Q: The target is an antitoxin VbhA domain-containing protein from Mycobacteriales: MPGFVVEFNRRTRERRVREFDDPGDAMRMRLQLESERVDGDIEIAALTSKSLETLQRTHSRYFTGKELTAI

The starting antibody Fv is: VH: QVQLVQSGAEVKKPGASVKVSCKASGYTITYFDTNWMRQAPGQGLEWMGWIFPKLGLTKYADKFQGRVTFTLDTSISTAYMELSRLRSDDTAVYYCARHNYWEQYIGYWGQGTLVTVSS VL: DVVMTQSPLSLPVTLGQPASISCRSSQSLKKRSGYTYLHWYLQKPGQSPQLLIYKVSNRFSGVPDRFSGSGSGTDFTLKISRVEAEDVGVYYCMQSSGSRATFGQGTKLEIK

A: All structures and binding effects here come from computation, not experiment.

Q: Numbering each chain sequentially, with H: for heavy, L: for light and target residues unprefixed, would H:Y101M/H:W102A/L:R32K/L:S33D lose grip?

A: No, its predicted grip tightens, making it the incumbent. In CDR-H3, H:M101 keeps tyrosine's contacts with helical M29 and Q32 and adds F20, D25 and R28, perhaps through flexibility. H:A102 sheds tryptophan's broad packing but retains a backbone hydrogen bond to R18. In CDR-L1, L:K32 settles against E19 and L:D33 adds contact with R18. No substitution can be credited alone.

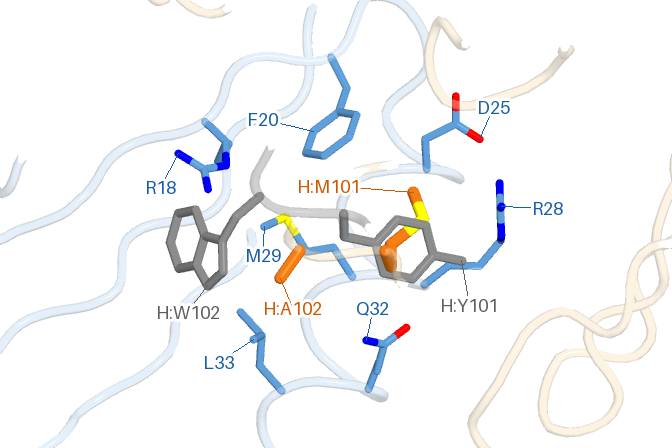
H:Y101M/H:W102A near R18, M29 and Q32, with old side chains gray, new ones orange and target residues blue. Each close-up shows one of several predicted models, with close polar atoms joined by dashes; the text follows the consensus of the predictions, so the two can differ.

Q: Imagine the incumbent with H:T30A/L:F60A. How would affinity compare?

A: Predicted affinity is higher, and both are kept. Neither position, in CDR-H1 and CDR-L2 respectively, steadily touches the target before or after, so contacts don't explain the gain.

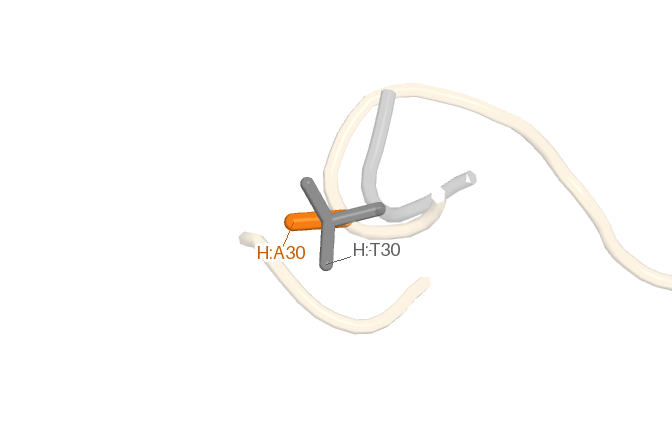
H:T30A, with no target residue close enough to draw.

Q: Is H:M101F/H:A102Y/H:Q104R/H:I106F enhancing, neutral or detrimental?

A: Detrimental in the model, so the incumbent stays. H:Y102 gains hydrogen bonds to E7 and R16, and H:R104 to E19's backbone. However, H:F101 loses methionine's D25 contact and backbone bond to Q32, while H:F32 leaves E36. Two rings may fit this loop's space poorly.

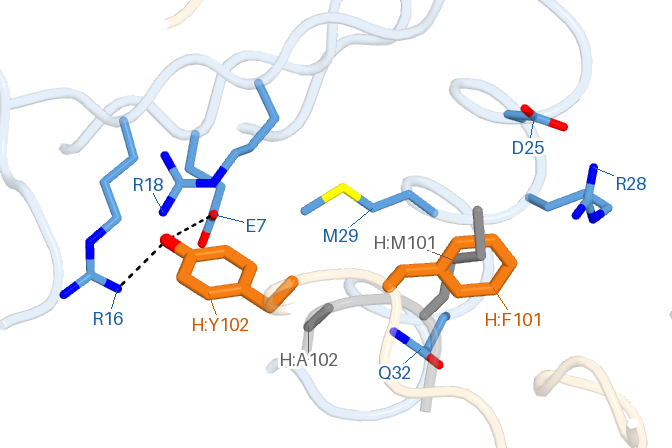
H:M101F/H:A102Y near E7, R16, M29 and Q32.

Q: Is H:T28N/H:P53A/H:E103T/H:Q104R worth synthesizing for tighter binding?

A: Likely yes: predicted binding improves, and this becomes the incumbent. Where glutamine only grazes F20, H:R104 lies against it and hydrogen-bonds to E19's backbone, as arginine's long stem and donor-rich tip allow. The other three positions lack steady contacts. Elsewhere, H:N100 gains a hydrogen bond to Q32, and L:K55 to I71's backbone.

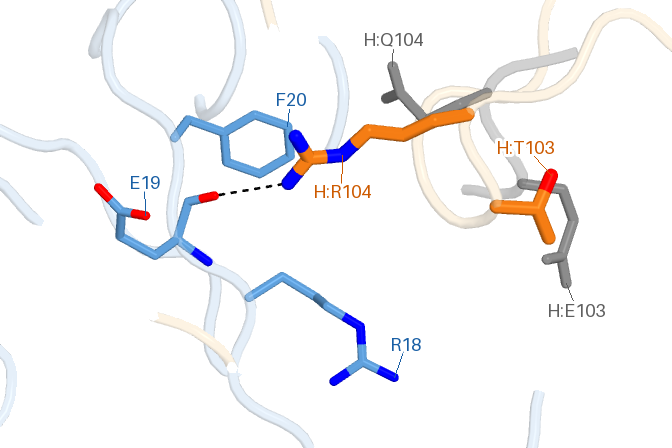
H:Q104R/H:E103T near R18, E19 and F20.

Q: Would H:N100Y/L:D33L loosen the grip?

A: Yes, the predicted loss is large, and the incumbent stands. The variant replaces two small polar residues, hydrogen-bonded to Q32 and E19 respectively, with bulkier, more hydrophobic ones. It cannot be placed reliably, so its contacts are unknown.

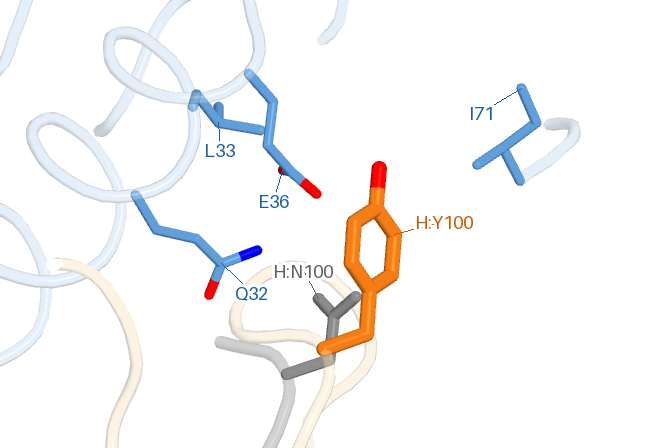
H:N100Y laid onto the earlier design's pose, near Q32, L33 and E36.

Q: How would affinity compare with H:N100Q/L:D33Y/L:G98K/L:S99R?

A: It is computed to be far lower, so nothing carries forward. The same two hydrogen-bonding residues change, along with CDR-L3's L:S99, which bonds to D25. Without a dependable bound structure, the cause remains open.

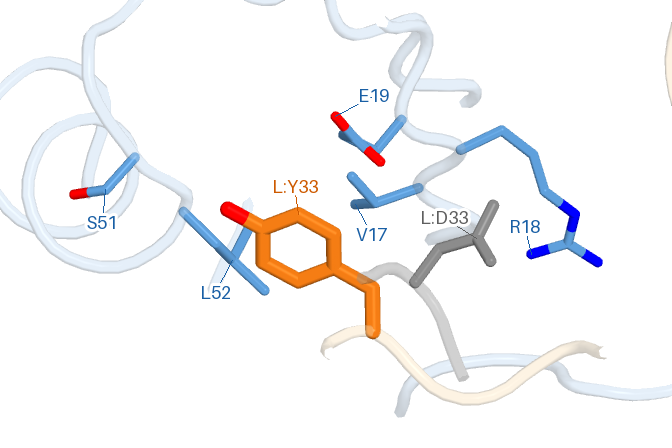
L:D33Y laid onto the earlier design's pose, near V17, R18 and E19.

Q: How would you classify H:H99Y/H:A102V/L:K31H/L:D33N?

A: About neutral by prediction, leaving the incumbent in place. H:V102 packs against M29, L33 and I71, where alanine hardly reaches the target, and H:Y99 grazes Q32 as histidine does. L:H31 loses the D21 salt bridge and L:N33 releases R18 and E19. New salt bridges from L:K32 to E19 and D21 may compensate.

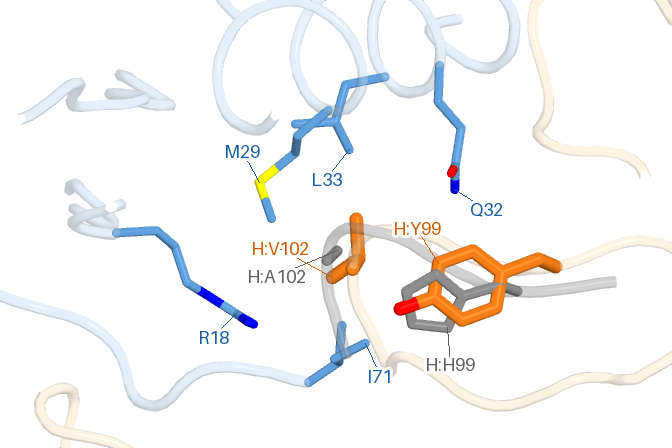
H:A102V/H:H99Y near M29, Q32, L33 and I71.

Q: Is H:F52H/H:L57K/L:D33Y/L:S99Y worth making?

A: No, it is expected to bind far worse and is dropped. In the incumbent's CDR-H2, H:F52 and H:L57 rest against R28, where lysine could bring repulsion. The tyrosines replace hydrogen-bond partners of E19 and D25. No trustworthy pose emerges to separate these effects.

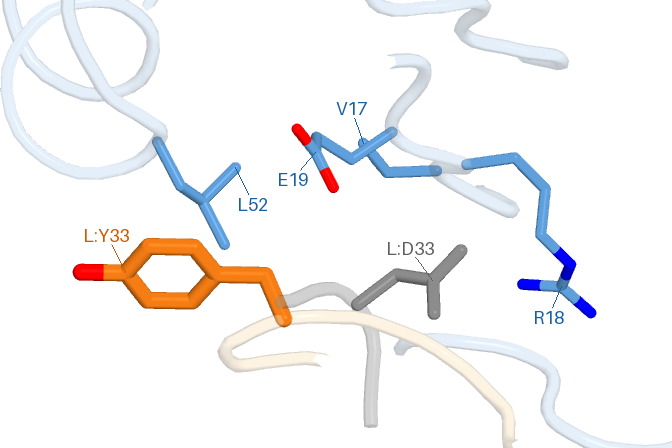
L:D33Y laid onto the earlier design's pose, near R18, E19 and L52.

Q: Would L:K31N/L:D33R/L:Y35N/L:S99R lose grip?

A: Yes, the modelled grip loosens greatly, so the incumbent remains. L:R33 forms salt bridges with E19 and D21, and L:R99 with D22, but the binder shifts. Tyrosine's hold on R18 disappears, L:N31 reduces a D21 salt bridge to a hydrogen bond, and L:R99 approaches the likewise positive R28. Extra salt bridges apparently cannot offset this.

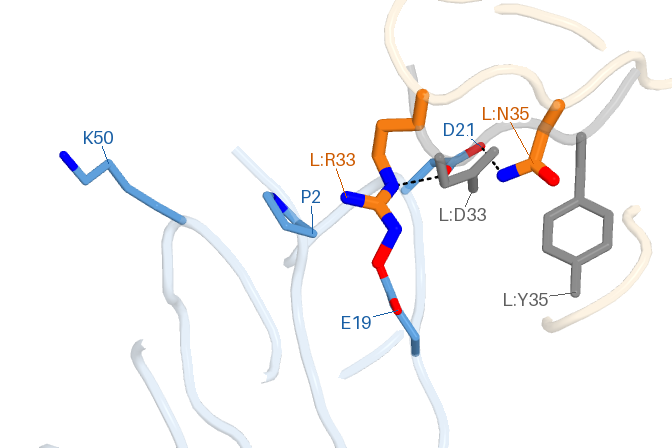
L:D33R/L:Y35N near E19 and D21, with the old binder laid onto the new pose.

Q: Imagine changing only H:W50M/H:L55W. What happens to affinity?

A: Predicted affinity falls steeply, and neither is kept. The incumbent's H:W50 covers R28, while H:L55 touches M27 and L31. Removing an aromatic face from arginine and adding bulk nearby may spoil the fit, though the variant's placement is uncertain.

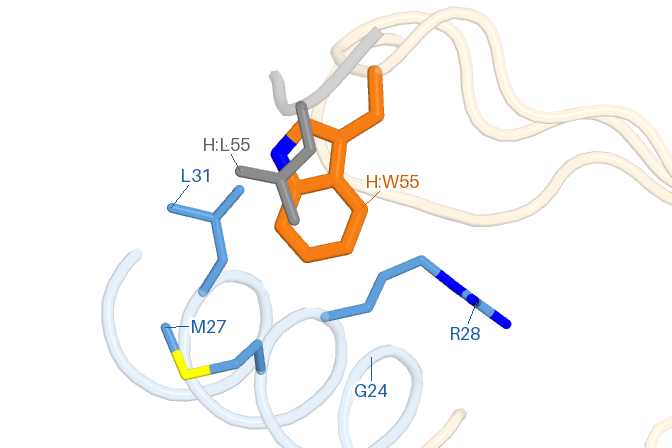
H:L55W near M27, R28 and L31.

Q: Enhancing, neutral or detrimental: H:R104H/L:D33P/L:K55T/L:S99M?

A: Predicted to be detrimental, so it is set aside. H:H104 turns to R18 and L:P33 to V17 and L52, both giving up hydrogen bonds to E19's backbone. L:T55 loses the I71 bond, and L:M99 touches D25 without serine's hydrogen bond. The new contacts seem a poor exchange.

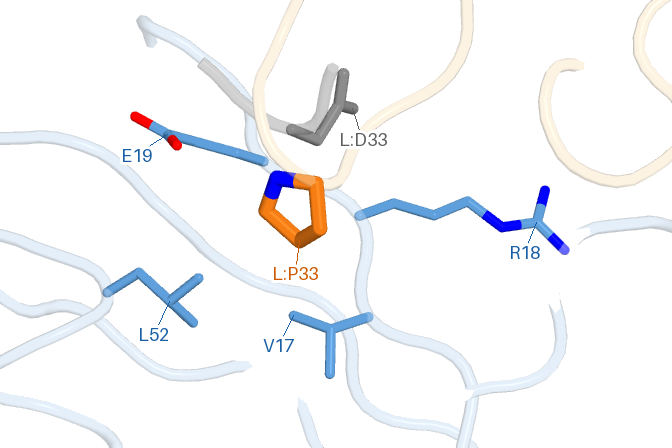
L:D33P near V17, R18, E19 and L52.

Q: Does H:F32M/H:D33K/H:N100Q/H:R104N merit synthesis?

A: No, computed binding is much weaker, and the incumbent holds. H:D33K puts a positive charge where aspartate pairs with R28, a plausible source of repulsion. Partners of Q32, E36, E19 and F20 also change, and the new contacts cannot be established.

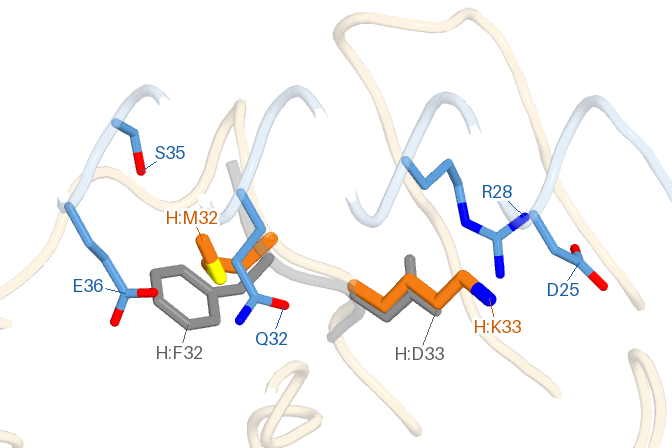
H:F32M/H:D33K laid onto the earlier design's pose, near R28, Q32 and E36.

Q: Would the grip loosen with H:F32Y/H:M101Q/L:S99Y?

A: Yes, sharply in the prediction, so the variant is discarded. Glutamine may be too polar to replace methionine against D25, R28 and M29, and tyrosine too large for serine's bond to D25. No reliable structure supports either inference.

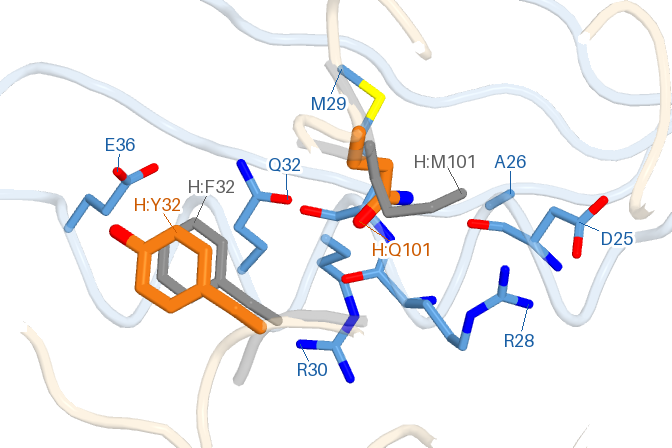
H:M101Q/H:F32Y laid onto the earlier design's pose, near M29, Q32 and E36.

Q: Picture the incumbent with H:I106F/L:G98V/L:A101I. How does affinity compare?

A: Modelled affinity is higher, giving a new incumbent. Glycine merely brushes D25, whereas L:V98 supplies a side chain against loop residue D21. L:S99 adds a backbone hydrogen bond to D21 and H:K59 a salt bridge to D22, although L:K31 loses its D21 bridge. H:F106 and L:I101 make no steady contact but might contribute indirectly.

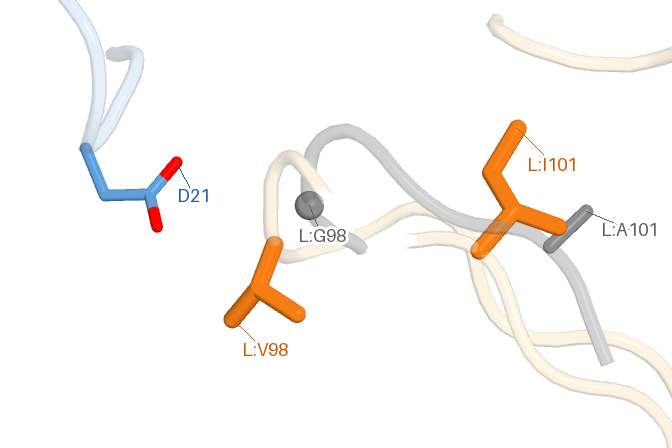
L:G98V/L:A101I, shown with D21.

Q: How would you classify H:K59V/H:N100H/L:K55G/L:V98K?

A: Strongly detrimental in the model, so none is retained. H:H100 hydrogen-bonds to E36 as well as Q32, and L:G55 removes a positive charge near R18. But H:V59 forfeits the D22 salt bridge and L:K98 the D21 packing, losses that may outweigh those gains.

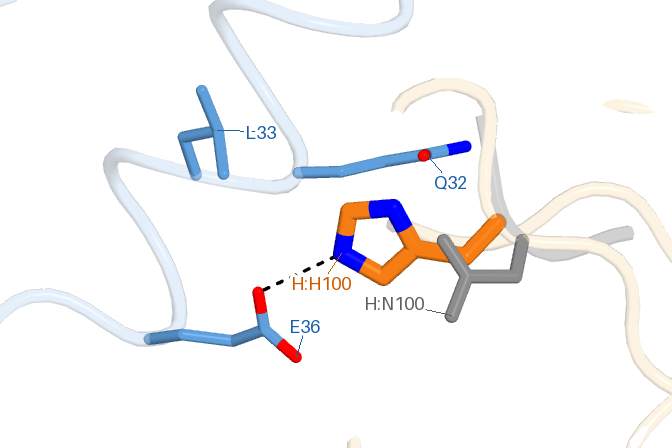
H:N100H near Q32, L33 and E36.

Q: Is H:D33Y/H:K59N/L:K31Q/L:N58V worth synthesizing?

A: No, it is predicted to bind far worse, and the incumbent stays. It removes the charges pairing with R28 and D22 and alters L:K31, which touches E19. The missing salt bridges are plausible causes, but its binding geometry is unresolved.

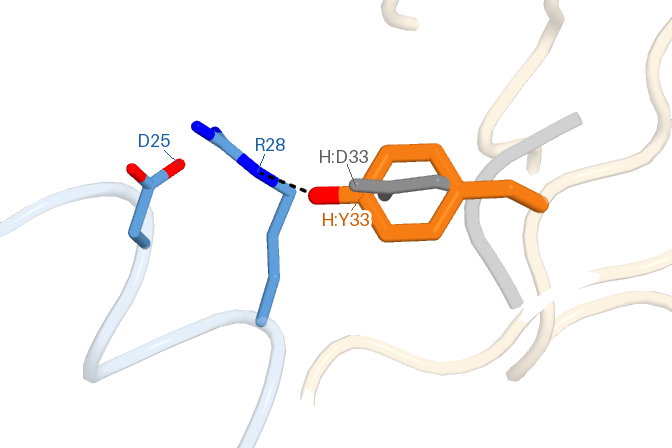
H:D33Y near D25 and R28.

Q: Which design is best overall?

A: The one carrying H:T28N/H:T30A/H:P53A/H:Y101M/H:W102A/H:E103T/H:Q104R/H:I106F and L:R32K/L:S33D/L:F60A/L:G98V/L:A101I. Its predicted binding is far better than the starting design's, with moderate confidence in the interface.

Its sequence is: VH: QVQLVQSGAEVKKPGASVKVSCKASGYNIAYFDTNWMRQAPGQGLEWMGWIFAKLGLTKYADKFQGRVTFTLDTSISTAYMELSRLRSDDTAVYYCARHNMATRYFGYWGQGTLVTVSS VL: DVVMTQSPLSLPVTLGQPASISCRSSQSLKKKDGYTYLHWYLQKPGQSPQLLIYKVSNRASGVPDRFSGSGSGTDFTLKISRVEAEDVGVYYCMQSSVSRITFGQGTKLEIK

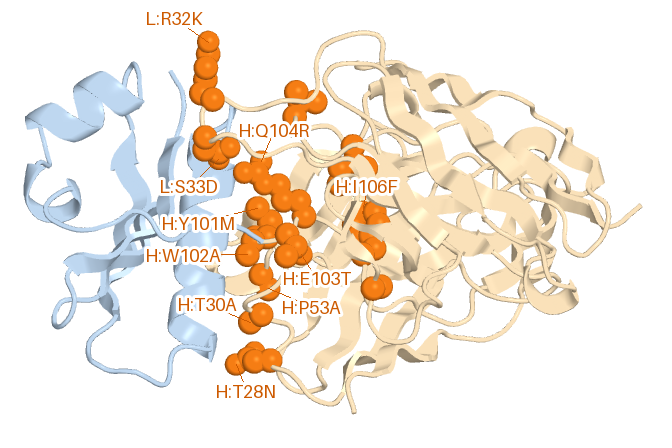
The final complex, target pale blue and binder pale orange, with changed side chains as orange spheres.

Q: What does this target want from a binder?

A: Along the helix, the predictions favor acidic H:D33 and aromatic H:W50 and H:F52 around R28, with H:Y31, H:F32 and H:L55 packing nearby. CDR-H3 appears best with flexible, hydrophobic H:M101, a small residue at H:102, the short amide of H:N100 facing Q32, and long H:R104 reaching E19 and F20.

At the strand and acidic loop, they favor hydrogen bonds from L:Y35 to R18 and L:D33 to E19's backbone, compact L:V98 against D21, small polar L:S99 by D21 and D25, and positive H:K59 opposite D22.

They disfavor removing the charge at H:33, enlarging H:100 or L:99, pairing aromatics at H:101 and H:102, and placing bulky residues at L:33. Because every variant combines substitutions, these individual preferences remain inferences.